# Substitutions in a minibinder against a nuclear transport factor 2 family protein

The target is a nuclear transport factor 2 family protein from Bacteroidota.

Target sequence: MKKIMITAVLFLFGITAFAQKETNGTIYIKHPYIEVVNNAVKDYTSKDFKSLKKYYADSAMYWQSGMEKFAPMNDAIERWTNDENYLTDISLEAVGYPDYLHYEQGDVEYVQSWWNWSAKSKKTGEVFKVPMVMFDAFNKNGKIVRQFIYGDFSKAMAERM

Starting binder: MDDEDVVVVEIPSALKNPEQMIELFKDPEKLQKFLDARMEQRANGPSPDDVVDFDAVFAAVNS

Predicted structure:
Amino acid sequence: MKKIMITAVLFLFGITAFAQKETNGTIYIKHPYIEVVNNAVKDYTSKDFKSLKKYYADSAMYWQSGMEKFAPMNDAIERWTNDENYLTDISLEAVGYPDYLHYEQGDVEYVQSWWNWSAKSKKTGEVFKVPMVMFDAFNKNGKIVRQFIYGDFSKAMAERM
Amino acid sequence: MDDEDVVVVEIPSALKNPEQMIELFKDPEKLQKFLDARMEQRANGPSPDDVVDFDAVFAAVNS
Repeated sequence: MKKIMITAVLFLFGITAFAQKETNGTIYIKHPYIEVVNNAVKDYTSKDFKSLKKYYADSAMYWQSGMEKFAPMNDAIERWTNDENYLTDISLEAVGYPDYLHYEQGDVEYVQSWWNWSAKSKKTGEVFKVPMVMFDAFNKNGKIVRQFIYGDFSKAMAERM
Repeated sequence: MDDEDVVVVEIPSALKNPEQMIELFKDPEKLQKFLDARMEQRANGPSPDDVVDFDAVFAAVNS
């Protein structure tokens, strides 16, 4: 059943199929870019931060909740490498399955994924648990150009201080 | 099986691009309401309802 369909989702929001008469893209539960994201997460959790660079365009940008603006992705990778000085037992546990999103306006492609991030303070032994939603925007060469994460990391990030 | 089991959900034009929500979710209470709602919904596995639900976010942050 390839089109279970759109009608059910639109009906759930009080929108019958095509009552709005306009759509701006499609969400899929299978796409090769989903594997790129899963592999990046595996390299992150295995502490293989050098391998992370292969998933991102050279000019890739990163944002997460708490940042004022996007910053170069390489700065984020360096920060994650240094976080091992303050945190241990870093993990990401998947919640459900990722999706691939294609927005027609602007021809923008995302993978959205849901994770429970956790880590333990080396100083105090406190365990931090952060539910998060991650979005990865892709270019046409299959590289991530923007990553943005919604999640409250403020307690875990205070360990740096 | 030669058919892949693909769930396809159309994105209504009224739904904002997920990147457009960054400024809204700088508010910690709105961020937490969004995360609570979406994580619970998502934990039930893949479904057409797994689309980012910005209308539900709007309702949650204004309640």

Every structure and binding outcome here is predicted by computation, and none is measured.

## Glu4Asp/Pro12Ser/Arg38Thr

We begin with Glu4Asp/Pro12Ser/Arg38Thr in the binder, which is expected to enhance affinity. In helix 2, Arg38 only grazes the target's Trp114, whereas the shorter threonine hydrogen-bonds to it. Loop positions 4 and 12 remain marginal. The new bond may contribute, but we cannot separate the substitutions, and all three are carried forward.

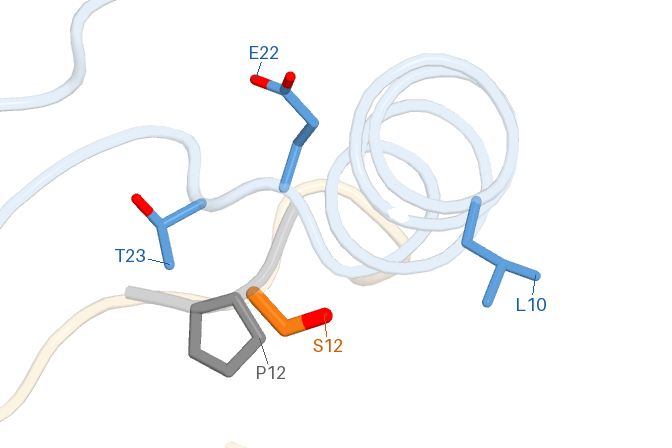
Pro12Ser, with the old side chain gray, the new one orange, and target Leu10, Glu22 and Thr23 blue. Here and below, any dashes link polar atoms that lie close in one sampled model; the text goes by what most predictions agree on, which may be fewer bonds.

## Asp4Trp/Glu19Leu/Leu35Phe

With Asp4Trp/Glu19Leu/Leu35Phe, predicted affinity is far lower. The binder cannot be placed reliably, so we have only the old contacts. Asp4 is peripheral, Glu19 forms a salt bridge with target Arg146, and Leu35 rests against target Tyr150 and Gly151. Losing the charge pair or crowding the leucine's site could be responsible.

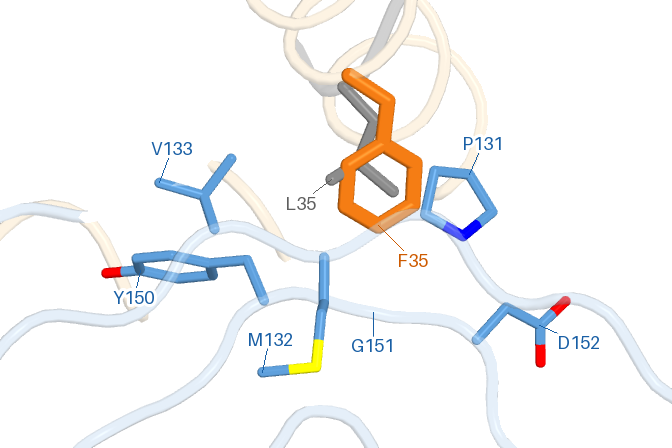
Leu35Phe beside target Met132, Val133, Tyr150 and Gly151.

## Gly45Ala

Gly45Ala is superior by the score, and we keep it. Neither loop residue holds a steady contact, so direct packing does not explain this. Alanine restricts the backbone more than glycine and may steady the loop. Elsewhere, the binder's Ile11 gains contact with target Leu101, and nearby backbone bonds rearrange.

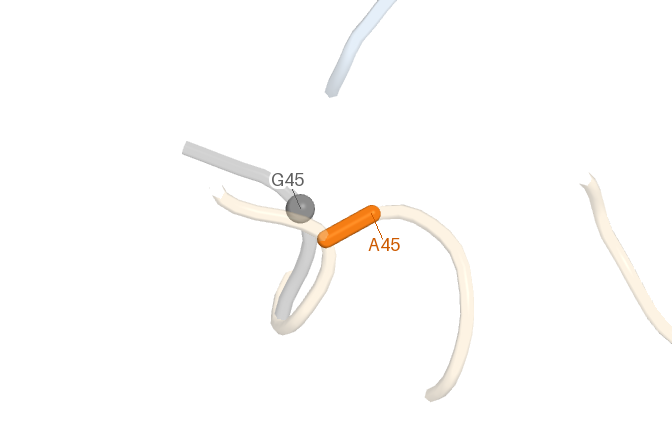
Gly45Ala, with no target residue near enough to draw.

## Val7Phe/Ile11Thr/Leu31Lys

Val7Phe/Ile11Thr/Leu31Lys is expected to reduce affinity sharply. Position 7 still meets target Ile29. Thr11 adds hydrogen bonds to target Asn24 and Gly25 but gives up isoleucine's packing against Leu101 and Tyr103. In helix 2, Lys31 loses leucine's contact with target Tyr150. The new polar bonds seem a poor exchange for nonpolar packing.

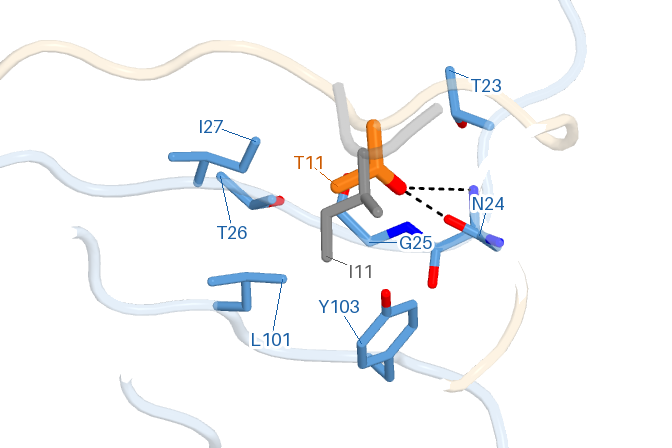
Ile11Thr among target Asn24, Gly25, Ile27, Leu101 and Tyr103.

## Val9Lys

Predicted affinity is lower for Val9Lys. Either residue joins the binder's strand to target Ile27 through backbone hydrogen bonding, so the local contact offers no explanation, although neighboring loop bonds shift. Valine's branched side chain favors an extended backbone, and lysine may support that shape less well.

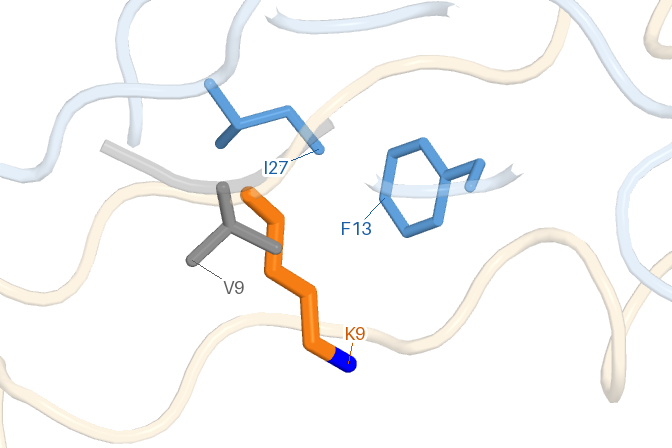
Val9Lys near target Phe13 and Ile27.

## Ile11Glu/Met39Arg

The pair Ile11Glu/Met39Arg is far inferior by the score. Glu11 leaves isoleucine's site at target Ile27, Leu101 and Tyr103, and the binder's strand loses its bond to Ile27. Arg39 hydrogen-bonds to target Trp115 and Asn116 but surrenders methionine's packing against Val95 and Trp114. Both sites plausibly resist a charge.

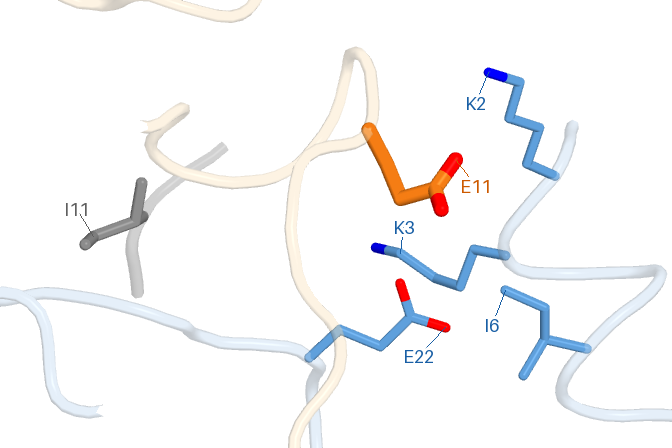
Ile11Glu, with the old binder overlaid on the new pose, near target Lys2, Lys3, Ile6 and Glu22.

## Ile11Val/Pro48Leu

This step, Ile11Val/Pro48Leu, is expected to reduce affinity. Valine retains the backbone bond to target Gly25 but, one carbon smaller, no longer reaches Leu101. Leu48 lies against target Tyr97 as proline does. The cost could come from shorter reach, a looser loop, or both.

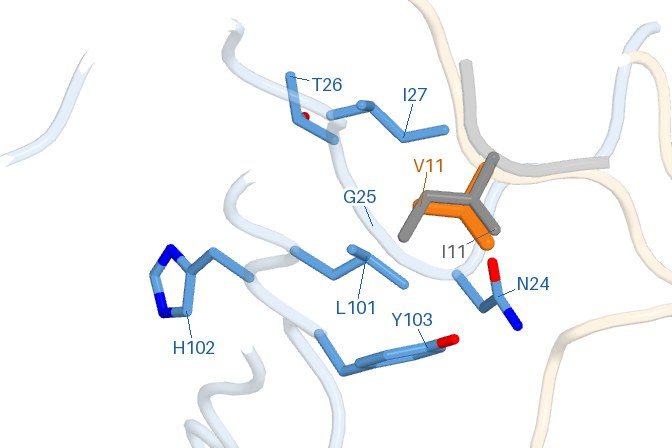
Ile11Val beside target Gly25, Ile27, Leu101 and Tyr103.

## Phe25Leu/Val52Ile/Phe54Tyr

For Phe25Leu/Val52Ile/Phe54Tyr, predicted affinity is higher, making this the best design so far. Positions 25 and 52 keep their respective target partners, Tyr150 and Trp114. In helix 3, position 54 trades packing against target Trp114 for packing and a hydrogen bond with Gln112. Tyrosine's hydroxyl suits that amide, though its contribution is not isolated.

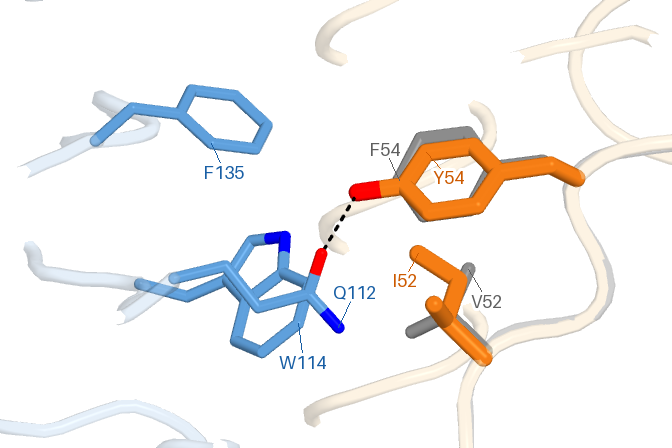
Phe54Tyr and Val52Ile with target Gln112, Trp114 and Phe135.

## Ile11Tyr/Leu25Trp/Ala43Met

Ile11Tyr/Leu25Trp/Ala43Met proves inferior by the score. Tyr11 still reaches target Leu101 and Tyr103, but its packing shifts from Gly25 and Thr26 to Asn24. Trp25 stays against target Tyr150, and Met43, like alanine, only brushes target Val95. The added bulk appears to buy little, and no single cause stands out.

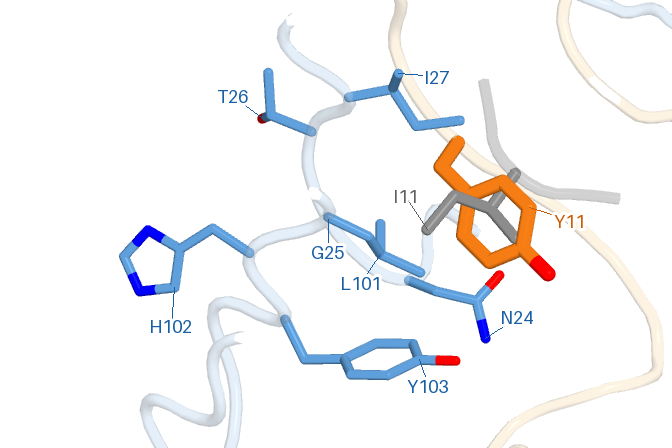
Ile11Tyr among target Asn24, Thr26, Leu101 and Tyr103.

## Val9Lys in the updated binder

Tried on the best design so far, Val9Lys is again expected to reduce affinity. This time lysine loses valine's backbone bond to target Ile27 and finds no stable partner. Two isolated tests now agree, consistent with valine helping to hold the strand's shape.

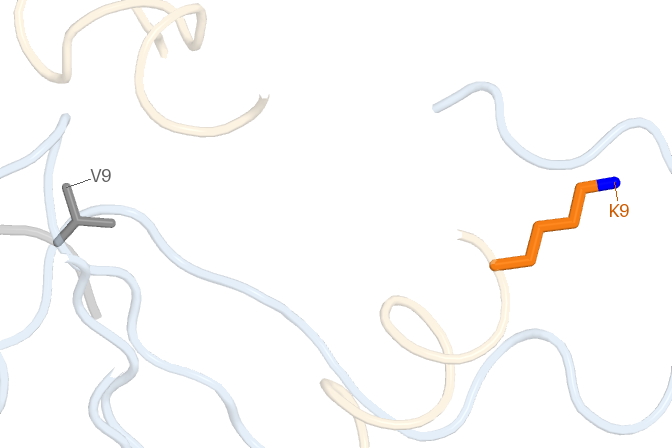
Val9Lys, with the old binder overlaid on the new pose and no target residue close enough to show.

## Asn17Thr/Met39Phe

Asn17Thr/Met39Phe gives lower predicted affinity. At loop position 17, a hydrogen bond to target Tyr110 gives way to packing against Tyr103 and Tyr110. Phe39 keeps methionine's partners and adds target Trp115 and Met132. Touching more residues need not mean fitting better, and either substitution could carry the cost.

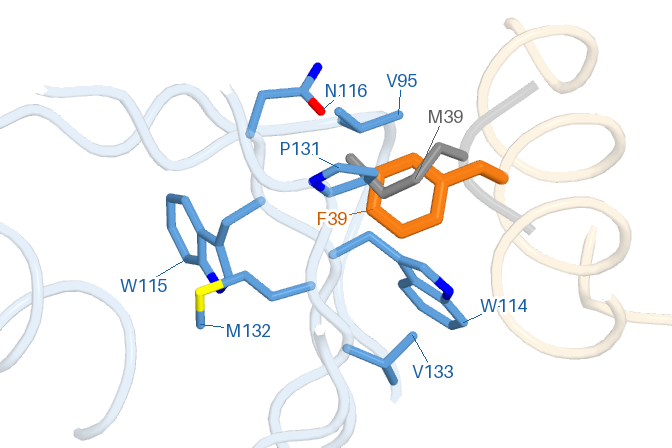
Met39Phe beside target Val95, Trp114, Trp115, Pro131 and Met132.

## Asp4Glu/Glu10Gln/Glu19Leu

By the score, Asp4Glu/Glu10Gln/Glu19Leu is inferior. Position 4 stays peripheral, and Gln10 on the strand gains a hydrogen bond to target Thr23. In helix 1, Leu19 preserves packing against target Phe70 and Phe148 but cannot form glutamate's salt bridge with Arg146. That loss could account for both steps containing Glu19Leu, although neither tests it alone.

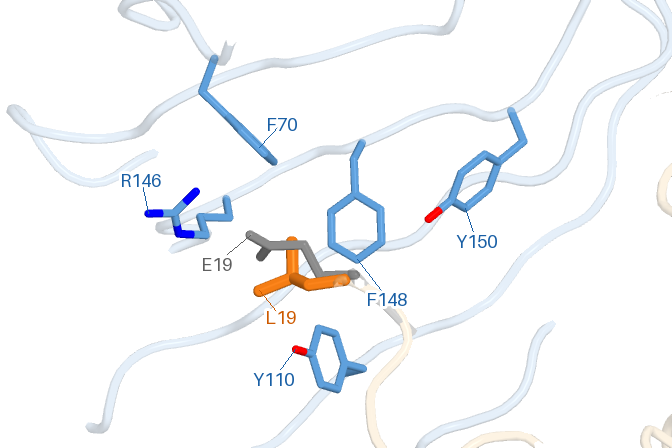
Glu19Leu with target Phe70, Arg146 and Phe148.

## Leu31Glu/Phe34Tyr/Arg42Tyr

Leu31Glu/Phe34Tyr/Arg42Tyr, all in helix 2, is expected to reduce affinity greatly. Glu31 hydrogen-bonds to target Ser65 but brings a charge against Tyr150. Tyr34 bonds to target Gln112 while losing phenylalanine's contact with Tyr150. Tyr42 largely reproduces arginine's contacts. The binder's Pro18 and Met21 also lose interactions with Tyr150, suggesting that disruption around this ring matters.

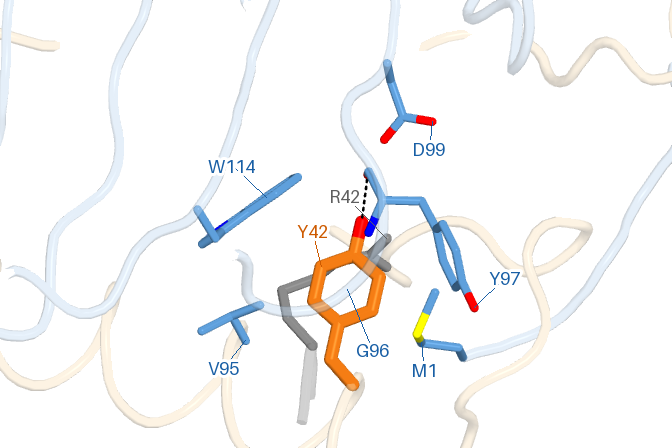
Arg42Tyr near target Val95, Gly96, Tyr97, Asp99 and Trp114.

## Leu25Ser/Pro46Lys

Leu25Ser/Pro46Lys has higher predicted affinity, and both substitutions are carried forward. Serine, though small and polar, still contacts target Tyr150 from helix 1. Lys46 skims target Tyr97, where proline has no steady contact. The benefit may be indirect, since the binder's Leu35, Ala45 and Pro48 gain packing against target Tyr150, Tyr97 and Ile29, respectively. The hydrogen bonds from its Asn17 and Thr38 disappear, so neither looks indispensable.

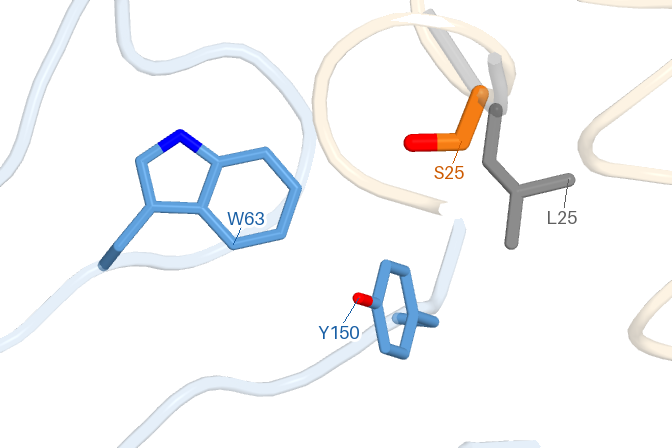
Leu25Ser beside target Trp63 and Tyr150.

## Lys16Leu/Met39Phe

With Lys16Leu/Met39Phe, the design is far inferior by the score. Position 16 hardly meets the target either way. Phe39 again spreads beyond methionine's footprint, now reaching target Val133 too, while the binder's Ser12 and Leu15 lose their backbone bonds. A rigid ring may fit less well than flexible methionine, but it is never tested alone.

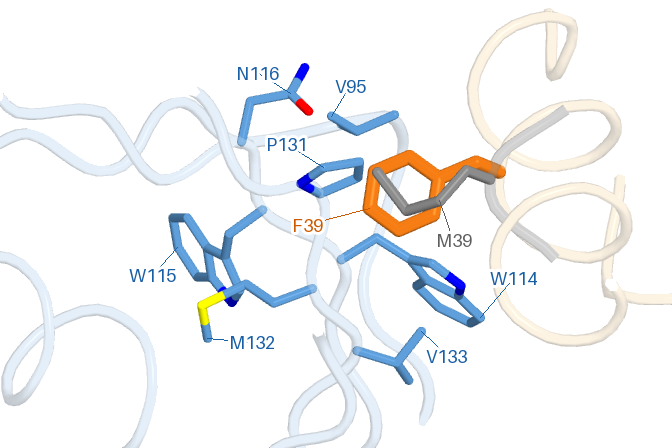
Met39Phe among target Val95, Trp114, Pro131 and Val133.

## Leu15Pro

On its own, Leu15Pro is expected to reduce affinity. Leucine's backbone hydrogen-bonds to target Asn24 and Tyr103, whereas proline makes only glancing contact. Proline lacks an amide hydrogen and constrains the chain, which probably explains why this loop loses those bonds, along with the one from binder Ser12 to target Asn24.

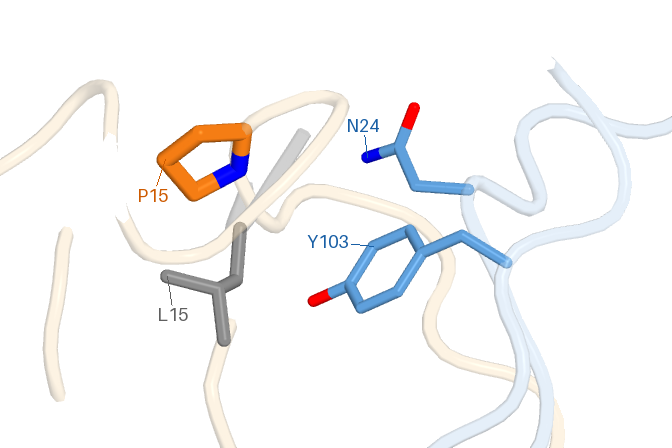
Leu15Pro with target Asn24 and Tyr103.

## Val8Leu/Ile11Leu/Ile22Lys

Predicted affinity is much lower with Val8Leu/Ile11Leu/Ile22Lys. Leu8 loses valine's contact with target Tyr28, Leu11 loses the backbone bond to target Gly25, and the strand slips so that binder Val7 replaces Val9 opposite target Ile27. In helix 1, Lys22 bonds to the backbone of target Glu68 but abandons isoleucine's contacts with Phe70 and Tyr150. Either disturbance could be costly.

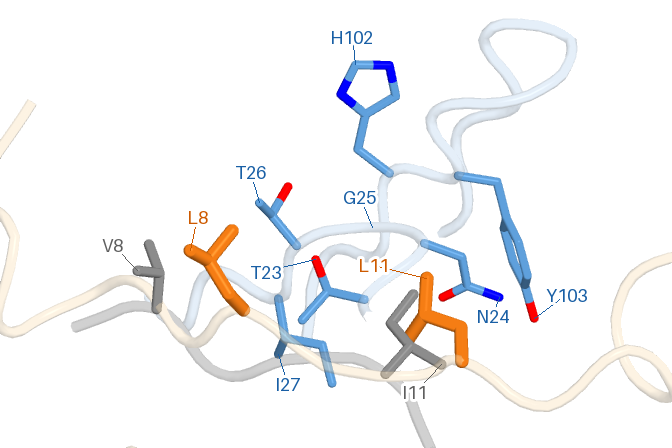
Ile11Leu and Val8Leu near target Gly25, Thr26, Ile27 and Tyr103.

## Val8Leu/Ile11His/Ile52His

Val8Leu/Ile11His/Ile52His is expected to reduce affinity steeply. Leu8 scarcely reaches target Thr26 and loses Tyr28. His11 retains isoleucine's packing partners but not its backbone bond to target Gly25, and His52 loses contact with target Trp114. Three branched nonpolar residues are replaced together, so we cannot apportion the loss.

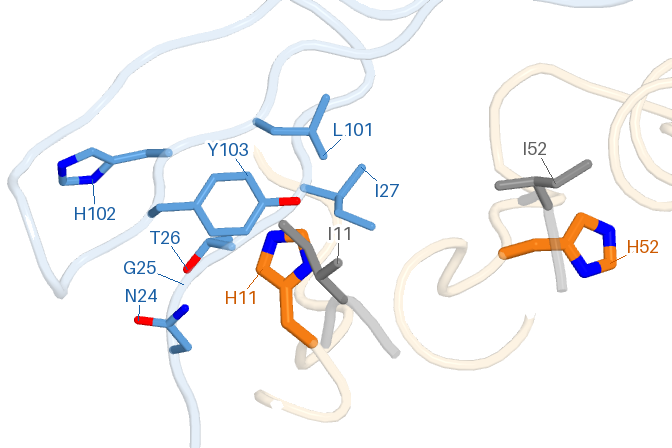
Ile11His and Ile52His with target Gly25, Ile27, Leu101 and Tyr103.

## What this target wants from a binder

The best design overall emerges from the Leu25Ser/Pro46Lys step, with predicted affinity far higher than the start. Relative to that start, it carries Glu4Asp/Pro12Ser/Phe25Ser/Arg38Thr/Gly45Ala/Pro46Lys/Val52Ile/Phe54Tyr.

Final binder: MDDDDVVVVEISSALKNPEQMIELSKDPEKLQKFLDATMEQRANAKSPDDVIDYDAVFAAVNS

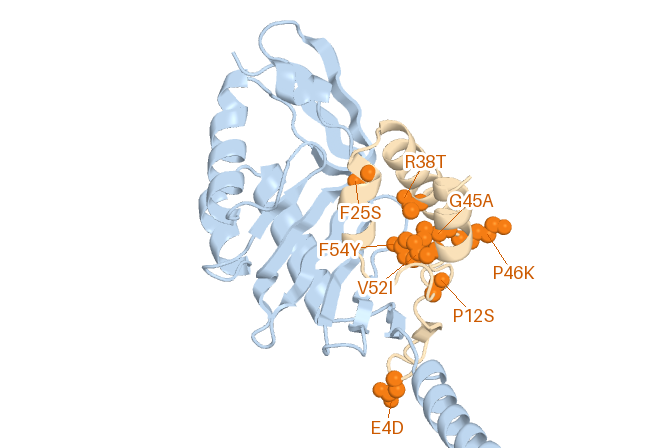
The final complex, with the target pale blue, the binder pale orange and side chains that differ from the start as orange spheres.

The predictions favor a binder strand paired with target Ile27, with valines at positions 8 and 9. They favor isoleucine at 11, bonding to target Gly25 while reaching Leu101 and Tyr103. Every replacement there fares worse, though always alongside other substitutions. Position 15 needs a backbone free to hydrogen-bond.

In the helices, they favor nonpolar Ile22, Leu31, Phe34 and Leu35 around target Tyr150, and an acidic residue at 19 facing target Arg146. The binder's Met39, Arg42 and Ile52 cover target Trp114, while its Tyr54 offers a hydroxyl to target Gln112. Position 25 tolerates a small side chain, and alanine is preferred to glycine at 45.

The clearest things to avoid are lysine at 9 and proline at 15. The combined substitutions also argue against charges at 11, 22, 31 and 39, and against phenylalanine at 39. In these models, an added hydrogen bond seldom repays the loss of central nonpolar packing.